# A nanobody against a primase C-terminal domain-containing protein

The target was a primase C-terminal domain-containing protein from Enterobacteriaceae.

Target sequence: KKEVRKSIVAEGRNTALFDNLRFYAYSIIFKYQKNDDFCGFMSALEEEAENINDSFEDQLSFKEINHTIRSISSWVWGTFDSDTFSEIQSNRAKK

Starting nanobody sequence: EVQLVESGGGLVQAGGSLRLSCVASGIDVGKRTMAWYRQPPGNERDWVATIRIISTDYADSVKGRFTVSRDNAKNTLYLQMNSLEPEDTATYYCWDRRKDIWGQGTLVTVSS

Structure prediction before any mutation:
Amino acid sequence: KKEVRKSIVAEGRNTALFDNLRFYAYSIIFKYQKNDDFCGFMSALEEEAENINDSFEDQLSFKEINHTIRSISSWVWGTFDSDTFSEIQSNRAKK
Amino acid sequence: EVQLVESGGGLVQAGGSLRLSCVASGIDVGKRTMAWYRQPPGNERDWVATIRIISTDYADSVKGRFTVSRDNAKNTLYLQMNSLEPEDTATYYCWDRRKDIWGQGTLVTVSS
């Protein structure tokens, strides 16, 4: 079982969704960017978000999750590439 | 207990439109990936459309003619069917992915 599910129990559902989905997006972004496949990236995030939500005792509504998926996907797709990944992570930590 | 109840089927002439409803109880349609399937007479059940968190996907045979939507306040999934063809004749079922539960189906007959 993923370490991620233990974190979900310890935090609020929206925060847990955001953090887990964000890190998942980081782990897969370059696979999809190399083929310019934003639709595939979105589908992968959508599937993982449903998996995360399924682990909650009381699920979030899909409308609530939709915002998070769109926010993460747009930001990650628009700002990530292999050359700047470390710089982007450092800048986010400063905020 | 989880139940899905389809309605809105009937006889319609080719080129016509119908809206099917799937009323859910025991689950919240706003929290579920759900789908429509259809079973033409004497044939296997075919996938029609799936509605997920963001995306909605359609079989090639219905793209541009059918639209899936939900009304969370009524806990209902809809299938709007336009430009109907005789090949659309089937019993239509709604399906909940997580529980793997089907409704009883509603018959749509499209005449020439």

All structures and outcomes here were computed, so better and worse refer to predicted interface quality and never to measured affinity.

## Position 52 in CDR2

The R52H swap (numbered sequentially along the chain) decreased predicted affinity. It replaced a long, positively charged side chain with a shorter, mostly neutral ring. Neither this variant nor the starting design could be placed reliably on the target, so no contact could explain the difference.

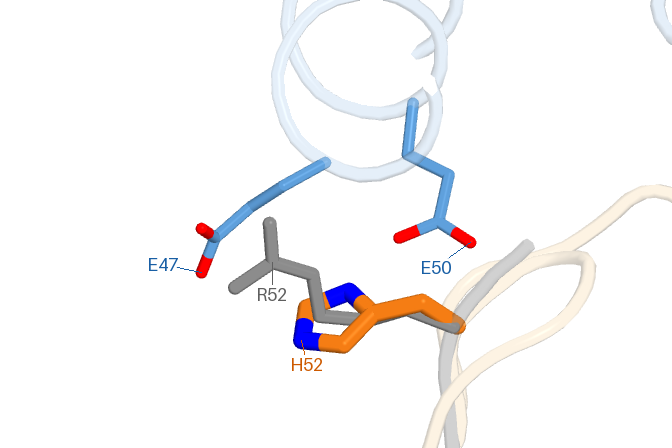
R52H near target Glu47 and Glu50, with the old binder laid onto the new pose, the old side chain gray, the new one orange and target residues blue. Throughout, dashed lines are the polar contacts of just the one model drawn; a bond that most other predictions lack is treated as absent in the text.

R52N was disfavored by the calculation too. The short, neutral amide left the binding geometry unresolved, and the starting design remained the incumbent, the best so far.

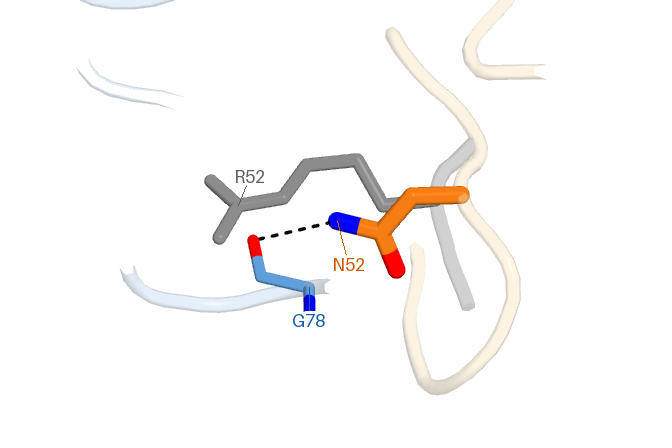
R52N near target Gly78, with the old binder laid onto the new pose.

## Paired positions across the loops

Combining K31R in CDR1 with I54L in CDR2 gave an expected weaker binder. Both swaps were conservative, preserving charge and hydrophobicity respectively, and without a dependable model neither could be singled out.

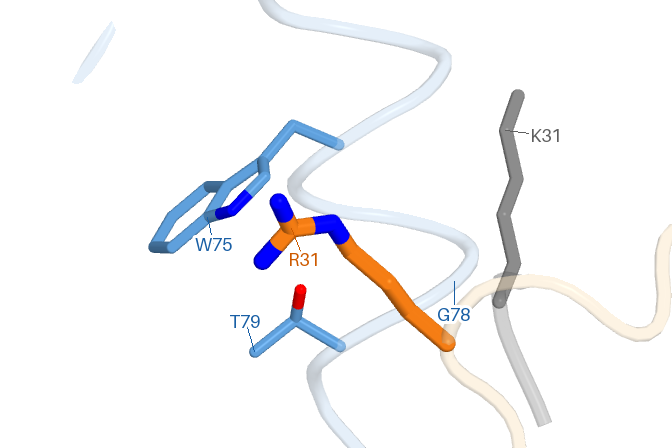
K31R near target Trp75, Gly78 and Thr79, with the old binder laid onto the new pose.

With I54N and the CDR3 swap R98H, predicted affinity decreased. The nanobody gave up a hydrophobic side chain and a positive charge together, and its placement stayed uncertain.

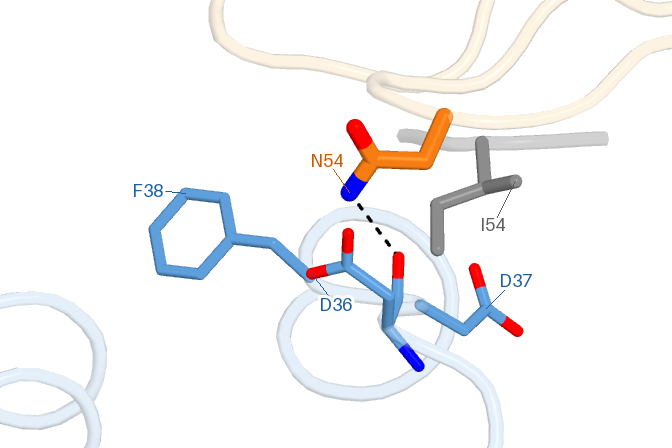
I54N near target Asp36, Asp37 and Phe38, with the old binder laid onto the new pose.

The variant carrying I53R and R97L was inferior by the score. It added a charge to CDR2 and removed one from CDR3, but yielded no trustworthy contacts to interpret.

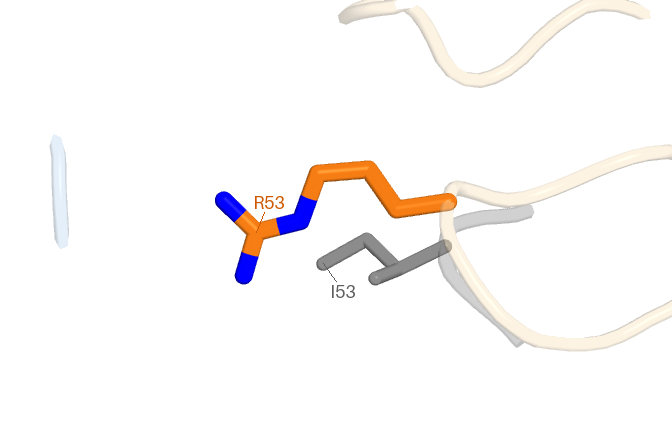
I53R, with the old binder laid onto the new pose and no target residue close enough to draw.

T33H together with I54S was also disfavored. A bulkier residue in CDR1 and a small polar one in CDR2 still produced no convincing complex, so the starting design stayed in place.

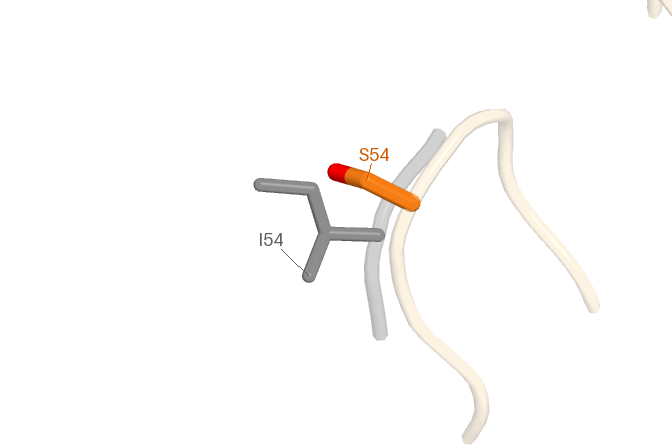
I54S, with the old binder laid onto the new pose and no target residue close enough to draw.

## CDR1 and neighboring CDR2 positions

K31Q increased predicted affinity and became the incumbent. The nanobody now had a well-defined pose, in which its Gln31 hydrogen-bonded to the backbone of target Phe62. A neutral amide can donate or accept hydrogen bonds, and it plausibly suited this exposed backbone better than a charged lysine.

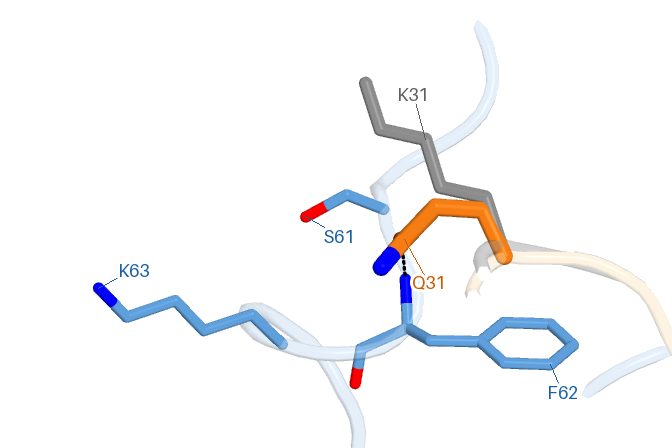
K31Q near target Ser61, Phe62 and Lys63, with the old binder laid onto the new pose.

After T33G, predicted affinity decreased sharply. In the incumbent, the nanobody's Thr33 hydrogen-bonded to target Glu50, and glycine had no side chain to do so. The pose became unreliable, suggesting that this hydroxyl, or the firmer backbone that threonine provides, helped hold CDR1 in position.

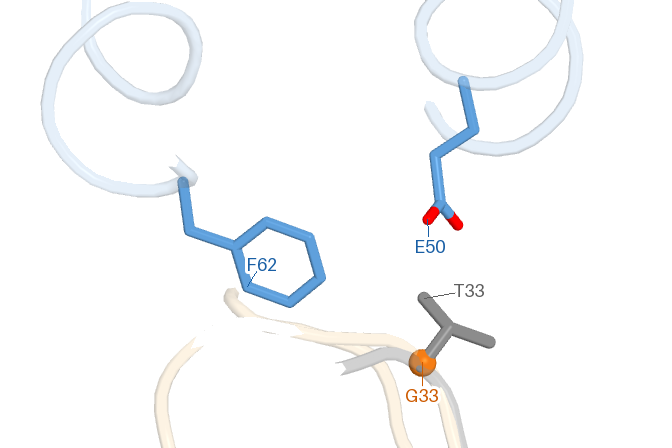
T33G near target Glu50 and Phe62, with the variant laid onto the earlier design's pose.

G30R with I53V was far inferior by the score. The nanobody's Gly30 had only grazed target Phe62, while its Ile53 had rested against target Phe62, Ile65 and Asn66 and made a backbone hydrogen bond to Glu46. The variant had no clear placement. Arginine may have crowded the interface, or valine may have underfilled the hydrophobic patch, but the two effects could not be separated.

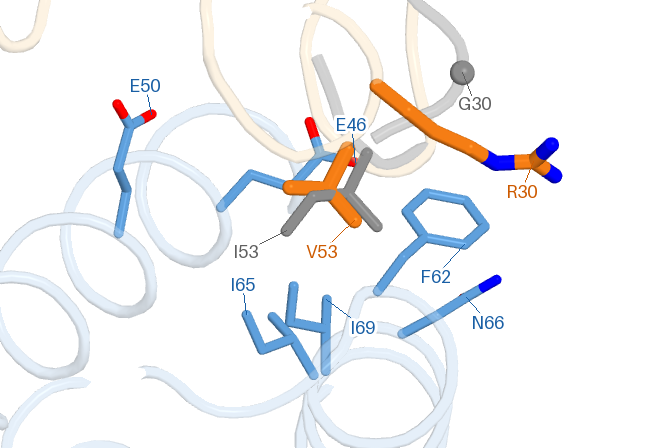
I53V and G30R, with target Glu46, Glu50, Phe62, Ile65, Asn66 and Ile69.

## The CDR2 loop and nearby CDR3

D57E left predicted affinity essentially unchanged, and the incumbent was kept. The nanobody's Glu57 hydrogen-bonded to target Ser43 just as Asp57 had, so the site apparently tolerated an acid longer by one methylene.

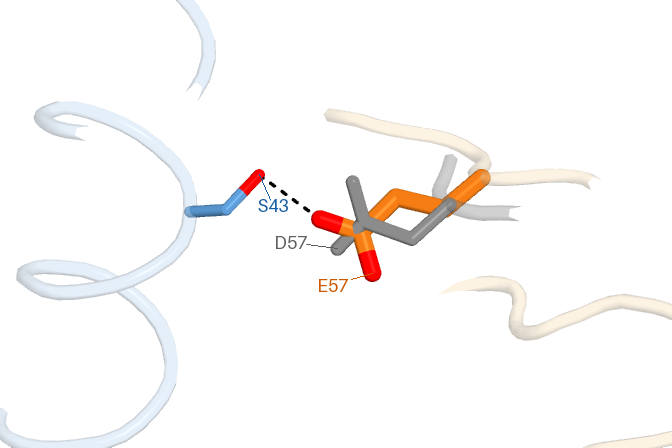
D57E beside target Ser43.

The calculation disfavored I53W. Where the nanobody's Ile53 had fitted against target Phe62, Ile65 and Asn66, tryptophan gave no dependable pose. Hydrophobicity alone was evidently not enough, and the broad indole was probably the wrong shape for this space between target helices.

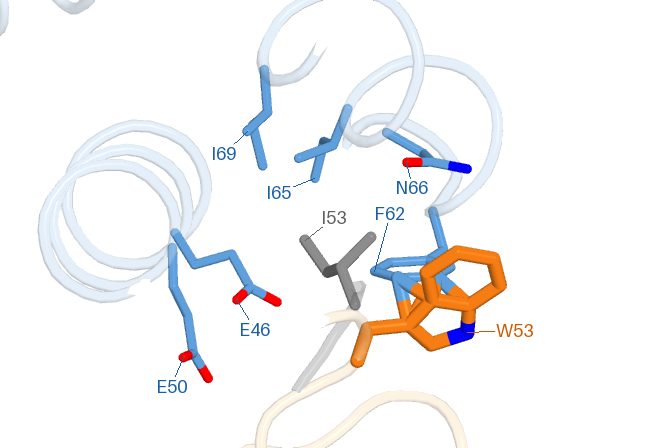
I53W with target Glu46, Glu50, Phe62, Ile65, Asn66 and Ile69.

R52S plus R98L was expected to be a much weaker binder. The nanobody's Arg52 had lain against target Glu46, and its Arg98 against target Gln59 in a loop. Removing both positive charges opposite an acidic surface may explain why the pose became uncertain, although the share of each swap was unknown.

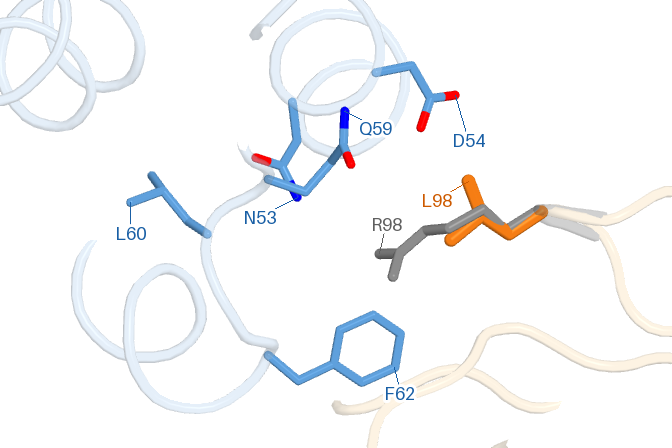
R98L near target Asn53, Asp54, Gln59, Leu60 and Phe62, with the variant laid onto the earlier design's pose.

I54V caused a large decrease in predicted affinity. The nanobody's Ile54 had nestled among target Met42, Glu46, Asn66, Ile69 and Arg70, with its backbone hydrogen-bonded to Glu46. Valine is only one carbon smaller, yet the complex could no longer be modelled with confidence. This suggested a need for isoleucine's particular shape, consistent with the earlier paired variants in which leucine, asparagine and serine appeared here.

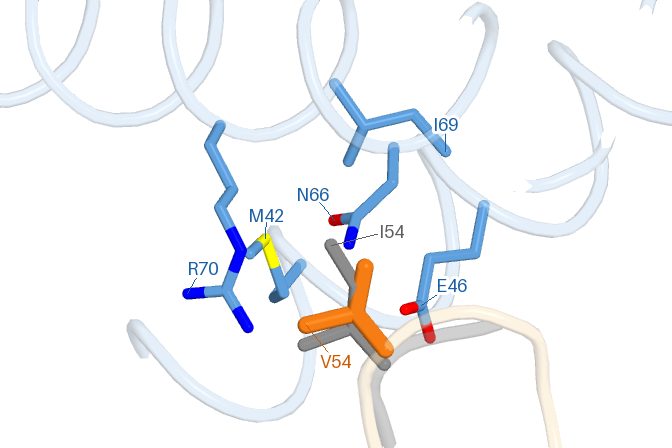
I54V with target Met42, Glu46, Asn66, Ile69 and Arg70.

R52G was strongly disfavored. Glycine removed the nanobody side chain that had leaned on target Glu46, and no reliable pose remained. Taken with histidine, asparagine and serine at this position, the result pointed to a preference for length and positive charge, though glycine may also have loosened the loop.

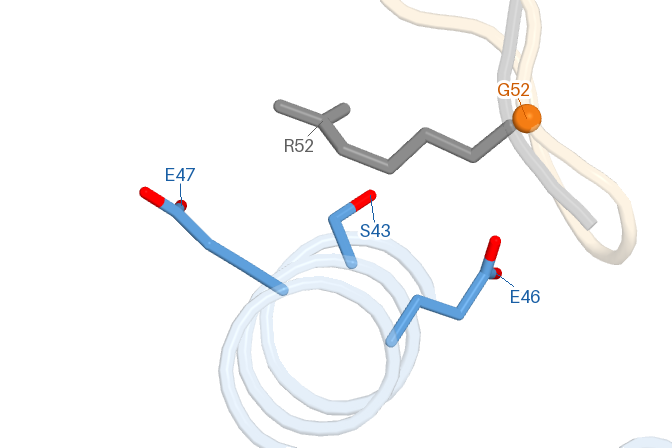
R52G near target Ser43, Glu46 and Glu47, with the variant laid onto the earlier design's pose.

With S55F and D57E together, predicted affinity increased greatly, and both were carried into the new incumbent. The nanobody's Ser55 had hydrogen-bonded to target Ser43 and Glu46. Phe55 gave up those side-chain bonds, kept the backbone bond to Glu46, and packed against Met42, Ser43 and Glu46. The nanobody's Glu57 now only brushed target Ser43.

Elsewhere, nanobody Gln31 gained packing with target Ser61, nanobody Ile53 did so with target Glu46, and nanobody Arg52 formed a salt bridge with target Glu50. Because D57E alone had made little difference, S55F was the likely driver. Covering the methionine with an aromatic ring was probably worth more than serine's hydrogen bonds, which water can readily replace.

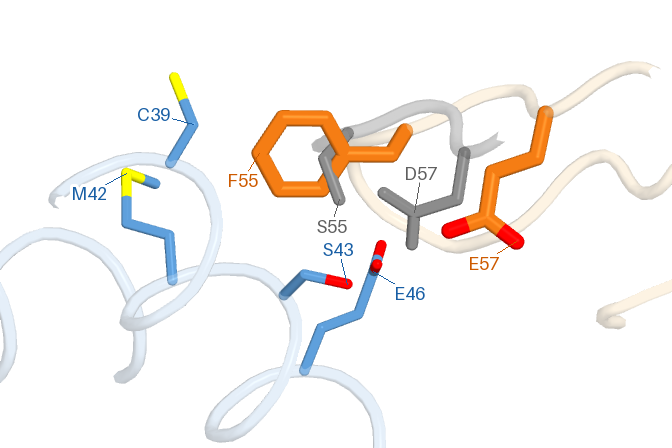
S55F and D57E, with target Cys39, Met42, Ser43 and Glu46.

R52K was superior by the score and took over as the incumbent. The nanobody's Arg52 had packed against target Glu46 while forming its salt bridge with Glu50. Lys52 both packed and paired with Glu46. Unlike the earlier replacements here, lysine kept a long, positive side chain, and its shorter reach may have suited Glu46 better.

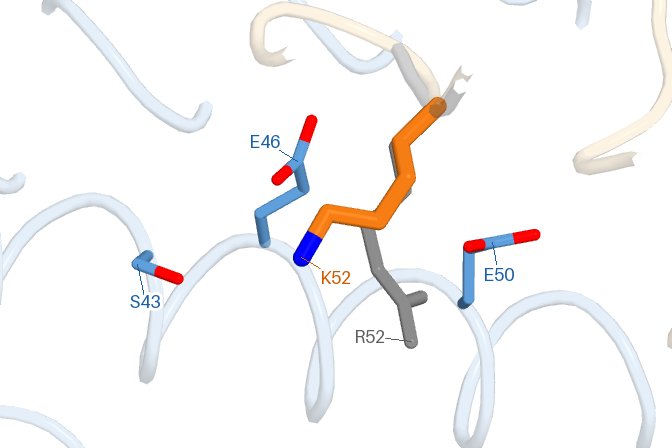
R52K with target Ser43, Glu46 and Glu50.

## The interface as a whole

The best design overall carried K31Q, R52K, S55F and D57E. It had a confidently modelled interface and was expected to be a much stronger binder than the starting nanobody.

Final nanobody sequence: EVQLVESGGGLVQAGGSLRLSCVASGIDVGQRTMAWYRQPPGNERDWVATIKIIFTEYADSVKGRFTVSRDNAKNTLYLQMNSLEPEDTATYYCWDRRKDIWGQGTLVTVSS

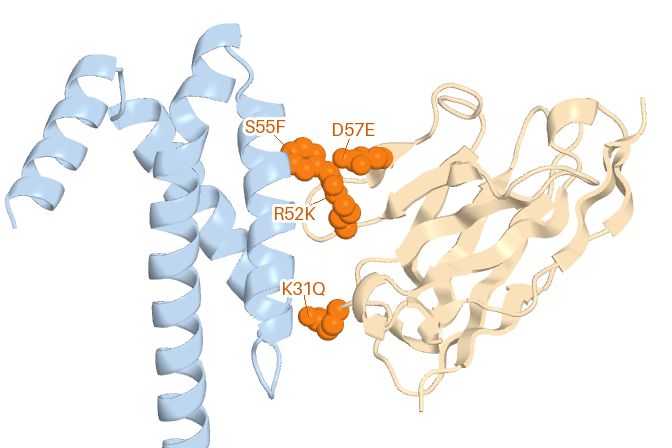
The final complex, with the target pale blue, the binder pale orange and side chains that differ from the start as orange spheres.

The predictions favored a hydrophobic CDR2 tip flanked by polar and positive groups. Nanobody Ile53 covered target Phe62 and Ile65, Ile54 met target Ile69 and its neighbors, and Phe55 lay over target Met42. The backbones of these nanobody residues all hydrogen-bonded to target Glu46, placing that glutamate at the center of the site.

Around this core, the models favored a long cation at nanobody position 52, preferably lysine, for target Glu46. They also favored glutamine at 31 for the backbone of target Phe62, and threonine at 33 for target Glu50. In CDR3, nanobody Arg97 formed salt bridges with target Glu50 and Asp54 and a hydrogen bond with Asn51, while Arg98 engaged target Asp54 and Gln59. These arginines looked worth keeping, although neither was tested alone. Nanobody position 57 accepted either acid.

The calculations argued against shortening or neutralizing the nanobody's side chain at 52, stripping the one at 33, or replacing the isoleucines at 53 and 54, even with other hydrophobic residues.